Client: The target is a DinB family protein from Bacteroidota. What is its binding site like?

Target sequence: MTILQKSNIDIFNQLACLLESLCSETYQQRLEILHNNSVGQHVRHIVEFYQCLQKGYLSGFVNYDERDRNYLIESDKDFTLSLLDELSDNLMNQDENQSLTLVSKLGDDGIVESKSSFYRELIYLIEHSIHHLAIIKIAVNQAFPEIFLPENFGVAHSTIQFRKTMQSV

Starting minibinder sequence: SNNIIPSQRAKVRRRTRRMIVAIKRMIKLTQKMIARLQREGSREAKREVKRLKIQLANHKRILAELQGKL

Structure prediction before any mutation:
Amino acid sequence: MTILQKSNIDIFNQLACLLESLCSETYQQRLEILHNNSVGQHVRHIVEFYQCLQKGYLSGFVNYDERDRNYLIESDKDFTLSLLDELSDNLMNQDENQSLTLVSKLGDDGIVESKSSFYRELIYLIEHSIHHLAIIKIAVNQAFPEIFLPENFGVAHSTIQFRKTMQSV
Amino acid sequence: SNNIIPSQRAKVRRRTRRMIVAIKRMIKLTQKMIARLQREGSREAKREVKRLKIQLANHKRILAELQGKL
Repeated sequence: MTILQKSNIDIFNQLACLLESLCSETYQQRLEILHNNSVGQHVRHIVEFYQCLQKGYLSGFVNYDERDRNYLIESDKDFTLSLLDELSDNLMNQDENQSLTLVSKLGDDGIVESKSSFYRELIYLIEHSIHHLAIIKIAVNQAFPEIFLPENFGVAHSTIQFRKTMQSV
Repeated sequence: SNNIIPSQRAKVRRRTRRMIVAIKRMIKLTQKMIARLQREGSREAKREVKRLKIQLANHKRILAELQGKL
């Protein structure tokens, strides 16, 4: 398993840990700090992007703006846990750096096609996911202080490595 | 893959079936909400029906995808 596969599977493990730590009401609760969005809606964003990319591994095309929306992800934790398990299984078998066309919508009518690759998009999804996990961490710590998330939750791998180096000195 | 163990195939099918049950339930709930809002007929209800119909179409597409994996 490549380091890039391991890093993205770690995102799925952090999401699974989060889902196991929250009851269904908390998962769906709209919070002012999230601009009247829920933790579940941020999880949906992460998961849908991974689904979009994994379909792109097969098709050669990725358009996150036109990705399928699955609102069950933001409301049903057990469905989402099953889906995370599926994403992990798929990623373990997606070991090639497939060439991809990234389709992006810029403005109302602007469509741009860019050359990309599966590995380049996996790198992007780490940063995209860490952004949402960091927001979730802040919101959970403020609104539900009784819920304990791991210290490294929502922290980029490079930041973790830096912290370990400073501690060992 | 060519070397999937039969117990692993059974596990994957069980996971897929659980997801199918969940999405079918959501489709049914969404259809009931649409019917209720259509009876209300307010401008807000009509906007919500439009949103829910888009959501329903997405979920039906996901259901077909999951069924194709069995």

Consultant: The site is mostly helical, with adjoining loops. It offers a hydrophobic patch of Tyr71, Leu72 and Phe79, flanked by acidic residues such as Asp68, Asp85, Glu86 and Asp89. The 70-residue binder lays two helices against it. All the structures and binding effects we discuss are computed predictions, not measurements.

Client: What does Lys69Arg do in the binder's second helix?

Consultant: It is predicted to weaken binding relative to the starting design, which remains the current lead. Lysine and arginine both form a salt bridge with the target's Glu86, so the contacts do not explain the difference.

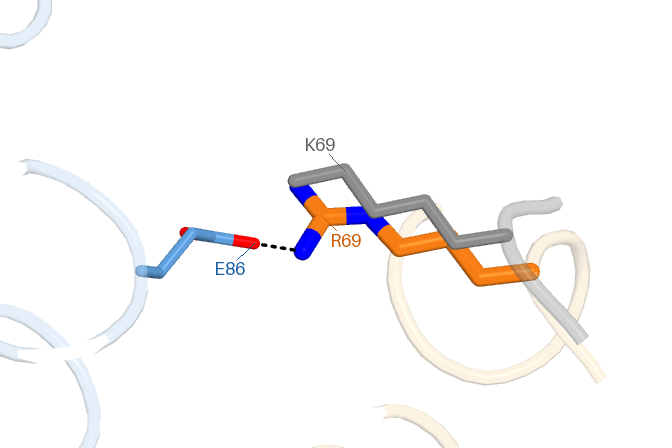
Lys69Arg beside the target's Glu86, with the old side chain in gray, the new one in orange and the target residue in blue. Each close-up shows one of several predicted models, with close polar atoms joined by dashes; the text follows the consensus of the predictions, so the two can differ.

Client: And Arg18His, in the first helix?

Consultant: That is a predicted loss, so Arg18 stays. The arginine only grazes the target's Ser82, and histidine makes similarly faint contact with Asp78, Phe79 and Ser82. Histidine is mostly uncharged at neutral pH, so the mutant may give up some longer-range attraction to this acidic surface.

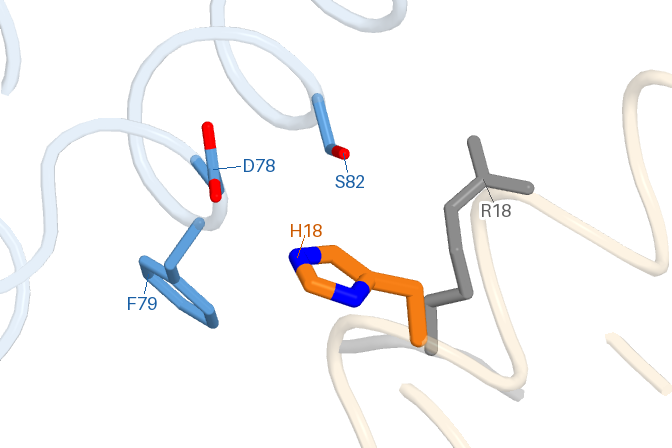
Arg18His with the target's Asp78, Phe79 and Ser82.

Client: How does Met26Gln fare, further along that helix?

Consultant: It is predicted to strengthen binding greatly, and this mutant becomes the current lead. Both side chains rest against the target's Leu72, so that contact alone gives no reason. Glutamine has a similar reach but ends in an amide, which may better suit a spot where the hydrophobic patch meets polar target residues such as Ser75.

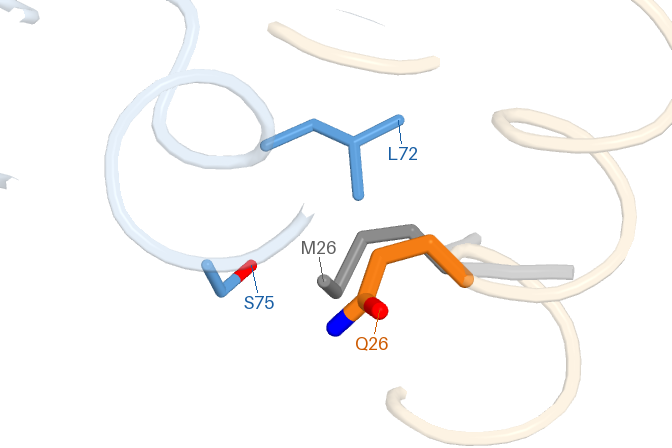
Met26Gln with the target's Leu72 and Ser75.

Client: With Gln26 in place, what about Arg15Met?

Consultant: The result is a large predicted loss. From the first helix, Arg15 lies along the target's Ser82, Asp85 and Glu86 and forms salt bridges with Asp85 and Asp89. With methionine, the binder cannot be placed reliably on the target. Methionine is long but uncharged, which suggests that the charge is what matters here.

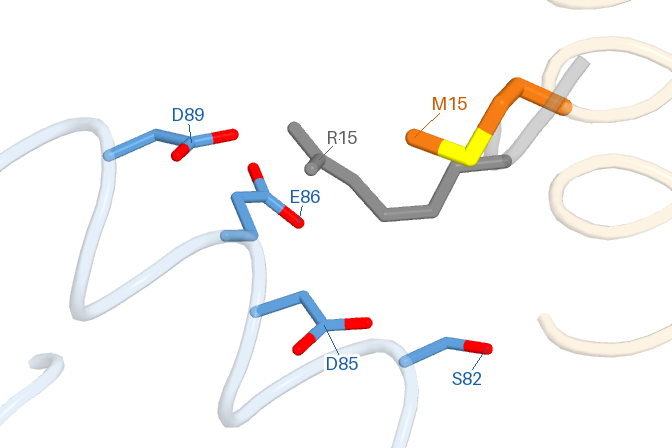
Arg15Met with the target's Ser82, Asp85, Glu86 and Asp89.

Client: What happens with Gln55Ile, in the second helix?

Consultant: Predicted binding is about the same, and the current lead keeps Gln55. Either side chain sits against the target's Tyr71, whose ring seems to accept a small branched hydrocarbon as readily as glutamine.

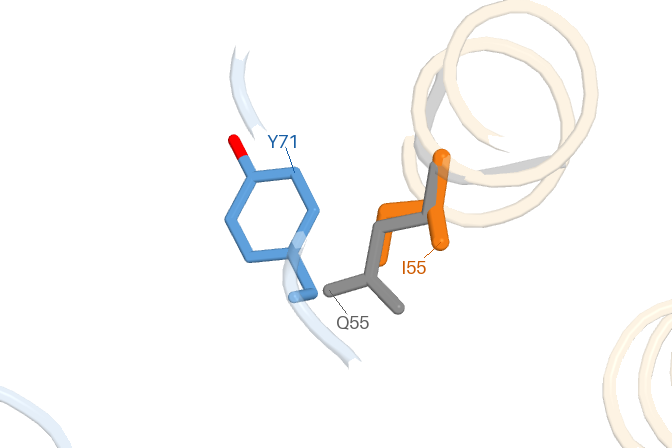
Gln55Ile beside the target's Tyr71.

Client: And Met19Leu, in the first helix?

Consultant: It is predicted to weaken binding sharply. In the current lead, Met19 nestles against the target's Phe79, Ser82 and Leu83, while the mutant has no dependable bound arrangement. Both residues are hydrophobic, so shape is the likely issue: slender, flexible methionine may fit where shorter, branched leucine cannot.

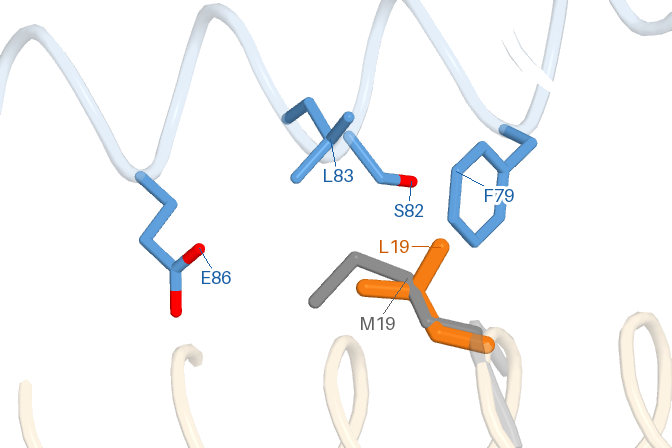
Met19Leu laid onto the earlier design's pose, with the target's Phe79, Ser82, Leu83 and Glu86.

Client: Back at binder position 55, what does Gln55Phe do?

Consultant: It brings a large predicted loss. Phenylalanine still meets the target's Tyr71, but the binder's Ile23 loses its contact with the target's Leu72. Since isoleucine is tolerated at position 55, hydrophobicity is unlikely to be the problem. The bulky ring may instead shift how the helices sit.

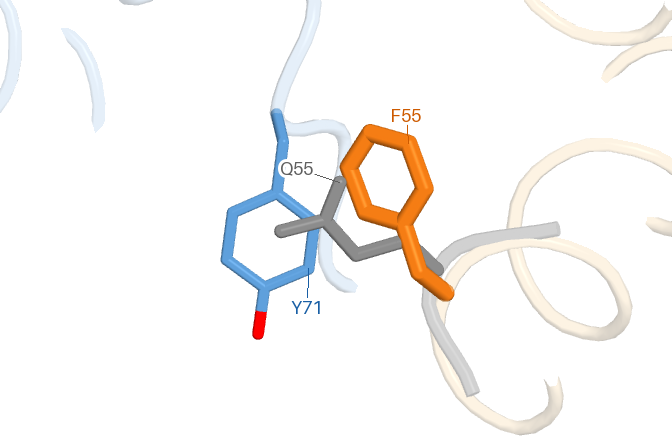
Gln55Phe beside the target's Tyr71.

Client: What about Glu65Phe, toward the end of the second helix?

Consultant: Binding is predicted to weaken greatly. Glu65 forms a salt bridge with the target's Lys55, although it also lies near the like-charged Asp68. Phenylalanine would remove both the attraction and the repulsion, and the mutant's placement is uncertain. A large nonpolar ring probably suits these charged surroundings poorly.

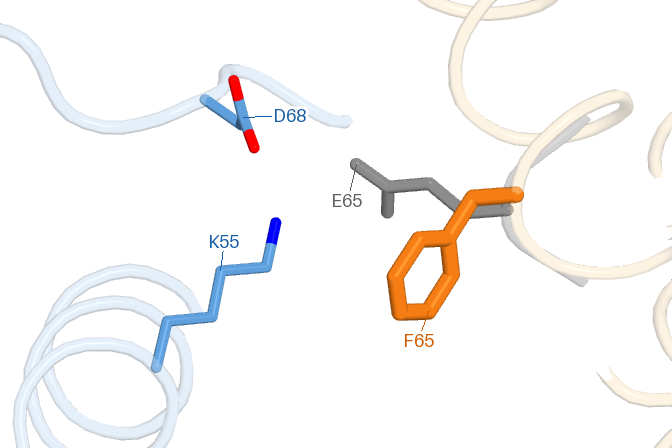
Glu65Phe laid onto the earlier design's pose, with the target's Lys55 and Asp68.

Client: And Asn58Asp, in the same helix?

Consultant: That mutation is a predicted loss. Both side chains only brush the target's Arg69 and Tyr71, so the contacts offer little explanation. Their shapes are nearly identical, which points to the added negative charge, perhaps unwelcome at a largely acidic site.

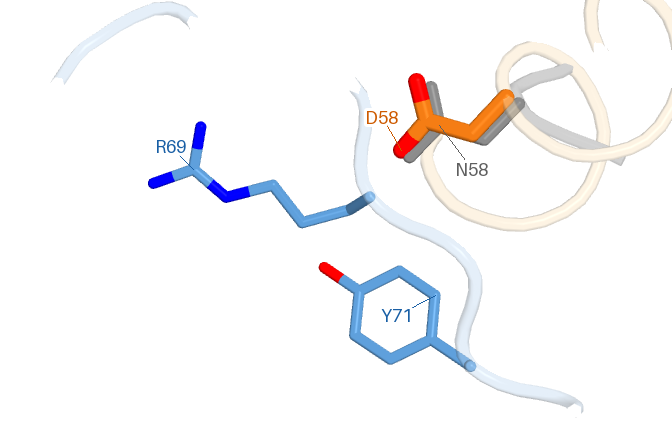
Asn58Asp with the target's Arg69 and Tyr71.

Client: Next door, how does His59Tyr do?

Consultant: It leaves predicted binding essentially unchanged, so His59 stays. Histidine lies against the target's Tyr71 and hydrogen bonds to its backbone. Tyrosine only skims Asn70, Tyr71 and Leu72, but the binder's Ile23 gains contact with the target's Phe79, which may compensate.

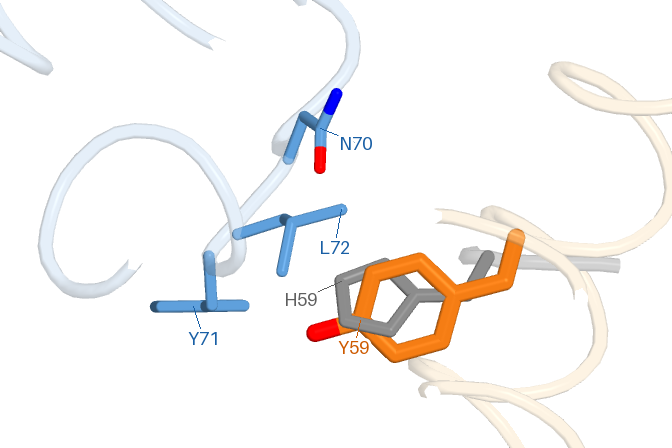
His59Tyr with the target's Asn70, Tyr71 and Leu72.

Client: And His59Ile?

Consultant: Here the prediction is a large loss, with no trustworthy placement of the binder. Isoleucine's side chain cannot make the hydrogen bond to the target's Tyr71, but tyrosine gives that up too and is tolerated. The likelier reading is that this position suits a flat ring better than a branched aliphatic group.

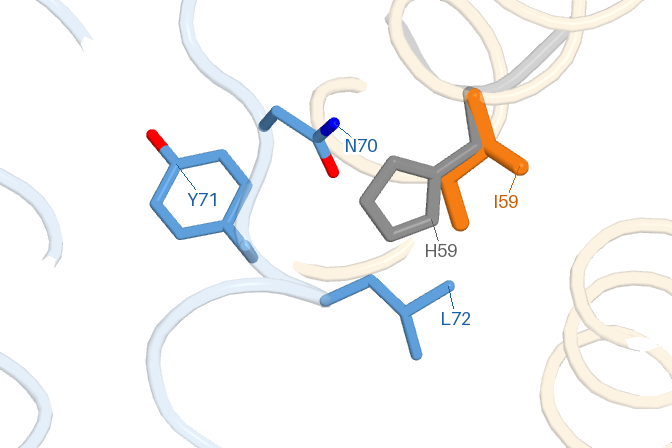
His59Ile laid onto the earlier design's pose, with the target's Asn70, Tyr71 and Leu72.

Client: What does Asn58Trp do?

Consultant: It is predicted to weaken binding substantially. Where asparagine makes only glancing contact, tryptophan presses against the target's Asp68 and Arg69, and the binder's His59 gains a hydrogen bond to the backbone of the target's Leu72. Those additions do not explain the loss. Taken with the aspartate mutant, it suggests that position 58 prefers something small and neutral.

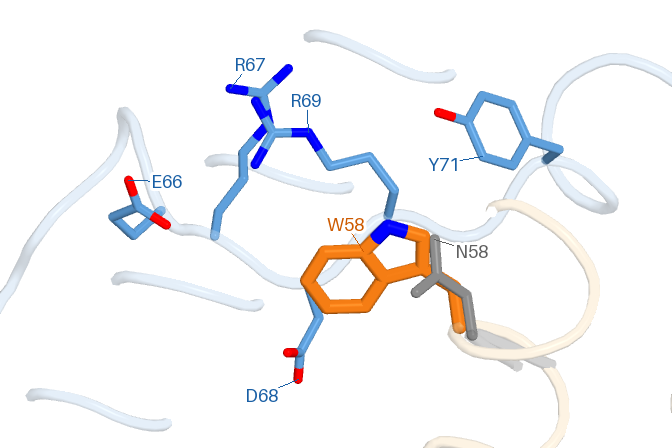
Asn58Trp with the target's Glu66, Arg67, Asp68, Arg69 and Tyr71.

Client: How about Ile23Ala, in the first helix?

Consultant: That is a predicted gain, so the current lead now carries Ile23Ala/Met26Gln. Alanine keeps isoleucine's contact with the target's Leu72. Nearby, the binder's Arg25 gains a salt bridge with the target's Asp78, while its Gln26 settles against Ser75 and hydrogen bonds to Asp76. The second helix gives up the hydrogen bond from His59 to the target's Tyr71 backbone and the salt bridge from Glu65 to the target's Lys55. The smaller side chain plausibly lets the first helix sit closer, outweighing those losses.

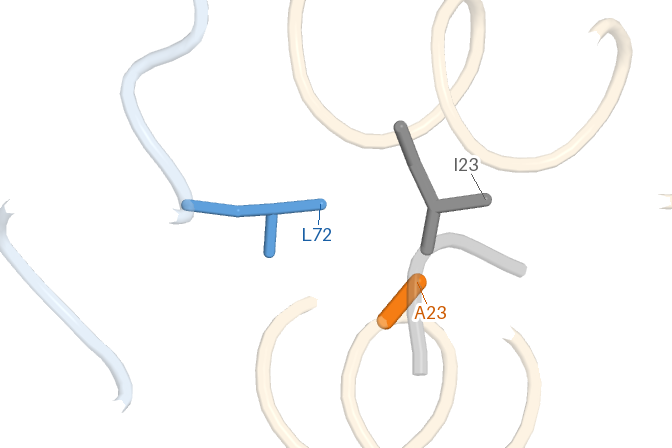
Ile23Ala beside the target's Leu72.

Client: On that background, what does Arg51Glu do in the second helix?

Consultant: Predicted binding holds level, and Arg51 stays. The reversal turns a like-charge encounter with the target's Arg30 into a salt bridge. However, the binder's Glu48 loses its own bridge to Arg30, its Gln55 loses a hydrogen bond to Glu74, and its Arg61 loses a bridge to Asp68. The changes appear to cancel.

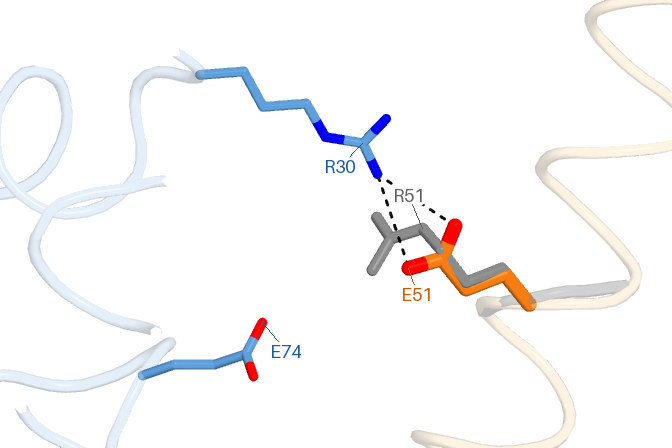
Arg51Glu with the target's Arg30 and Glu74.

Client: What about Gln55Ile now that Ala23 is present?

Consultant: Again there is no appreciable predicted change, and the mutation is not kept. Glutamine now hydrogen bonds to the target's Glu74 as well as touching Tyr71, whereas isoleucine keeps only the Tyr71 contact. That bond may add little, or hydrophobic contact may make up for it.

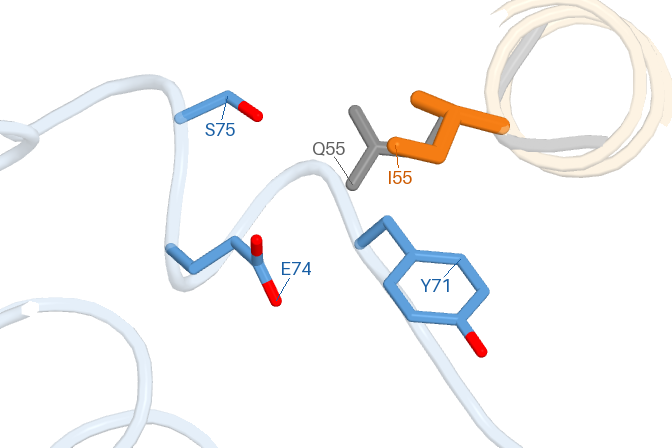
Gln55Ile with the target's Tyr71, Glu74 and Ser75.

Client: And His59Tyr on this same lead?

Consultant: The mutant is predicted to bind about equally well, so the current lead stands. Both rings lie against the target's Tyr71 and Leu72, and tyrosine adds a hydrogen bond to Ser75. Meanwhile, the target's Asp68 loses both its salt bridge with the binder's Arg61 and its unfavorable closeness to the binder's Glu65. It looks like an even trade.

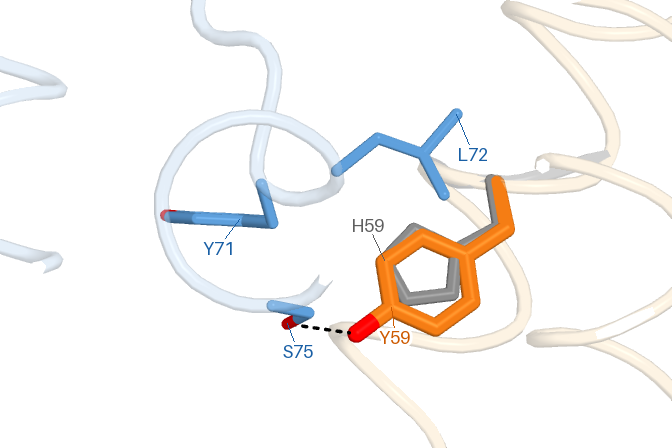
His59Tyr with the target's Tyr71, Leu72 and Ser75.

Client: What does Ala22Phe do in the first helix?

Consultant: It is predicted to weaken binding severely. Alanine's methyl group sits directly against the target's Phe79, and with phenylalanine no convincing complex emerges. There is probably too little room for a ring where the helices approach so closely.

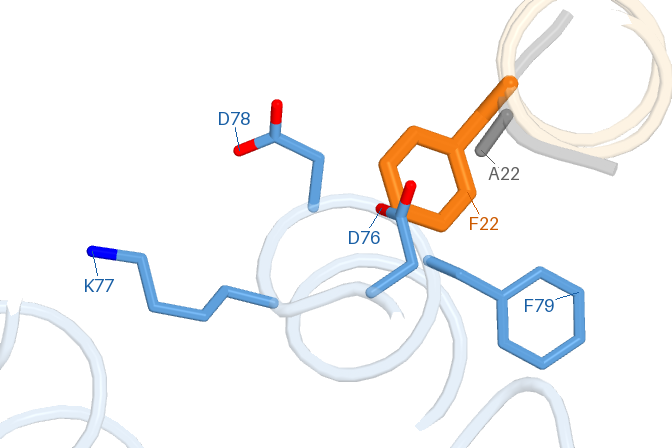
Ala22Phe laid onto the earlier design's pose, with the target's Asp76, Lys77, Asp78 and Phe79.

Client: Which design comes out best overall?

Consultant: The Ile23Ala/Met26Gln mutant, with a large predicted gain over the start and a confidently modelled interface.

Its sequence is: SNNIIPSQRAKVRRRTRRMIVAAKRQIKLTQKMIARLQREGSREAKREVKRLKIQLANHKRILAELQGKL

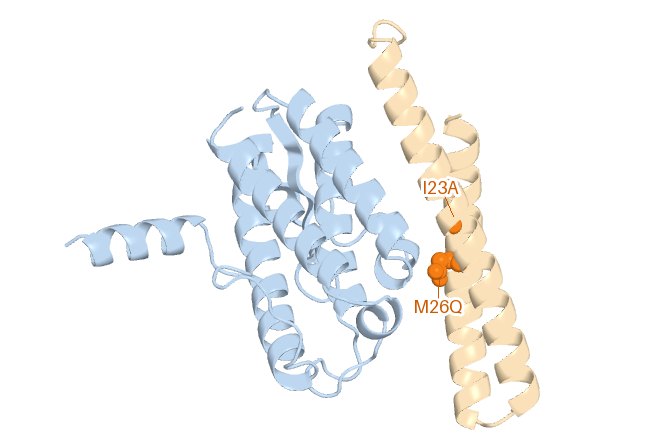
The final complex, with the target in pale blue, the binder in pale orange and the Ile23Ala/Met26Gln side chains as orange spheres.

Client: So what does this target want from a binder?

Consultant: On the first helix, the predictions favor a close hydrophobic fit bordered by positive charge. That means flexible methionine at 19 against the target's Phe79 and Leu83, small alanines at 22 and 23 against Phe79 and Leu72, and polar glutamine at 26 reaching Ser75 and Asp76. Arginine at 15 pairs with the target's Asp85 and Asp89. The binder's Lys11 and Arg25 also form salt bridges in the final model, though no mutant tests them.

On the second helix, they favor small, neutral asparagine at 58, which in the final model hydrogen bonds to the backbone of the target's Arg69 and Tyr71. Against that tyrosine, they accept glutamine or isoleucine at 55 and histidine or tyrosine at 59.

They argue against large aromatic residues at binder positions 22, 55, 58 and 65, leucine at 19, isoleucine at 59, aspartate at 58, arginine at 69, and giving up the positive charge at 15 or 18. Judge each mutation across the whole interface, because a new contact in one place can come with losses in another.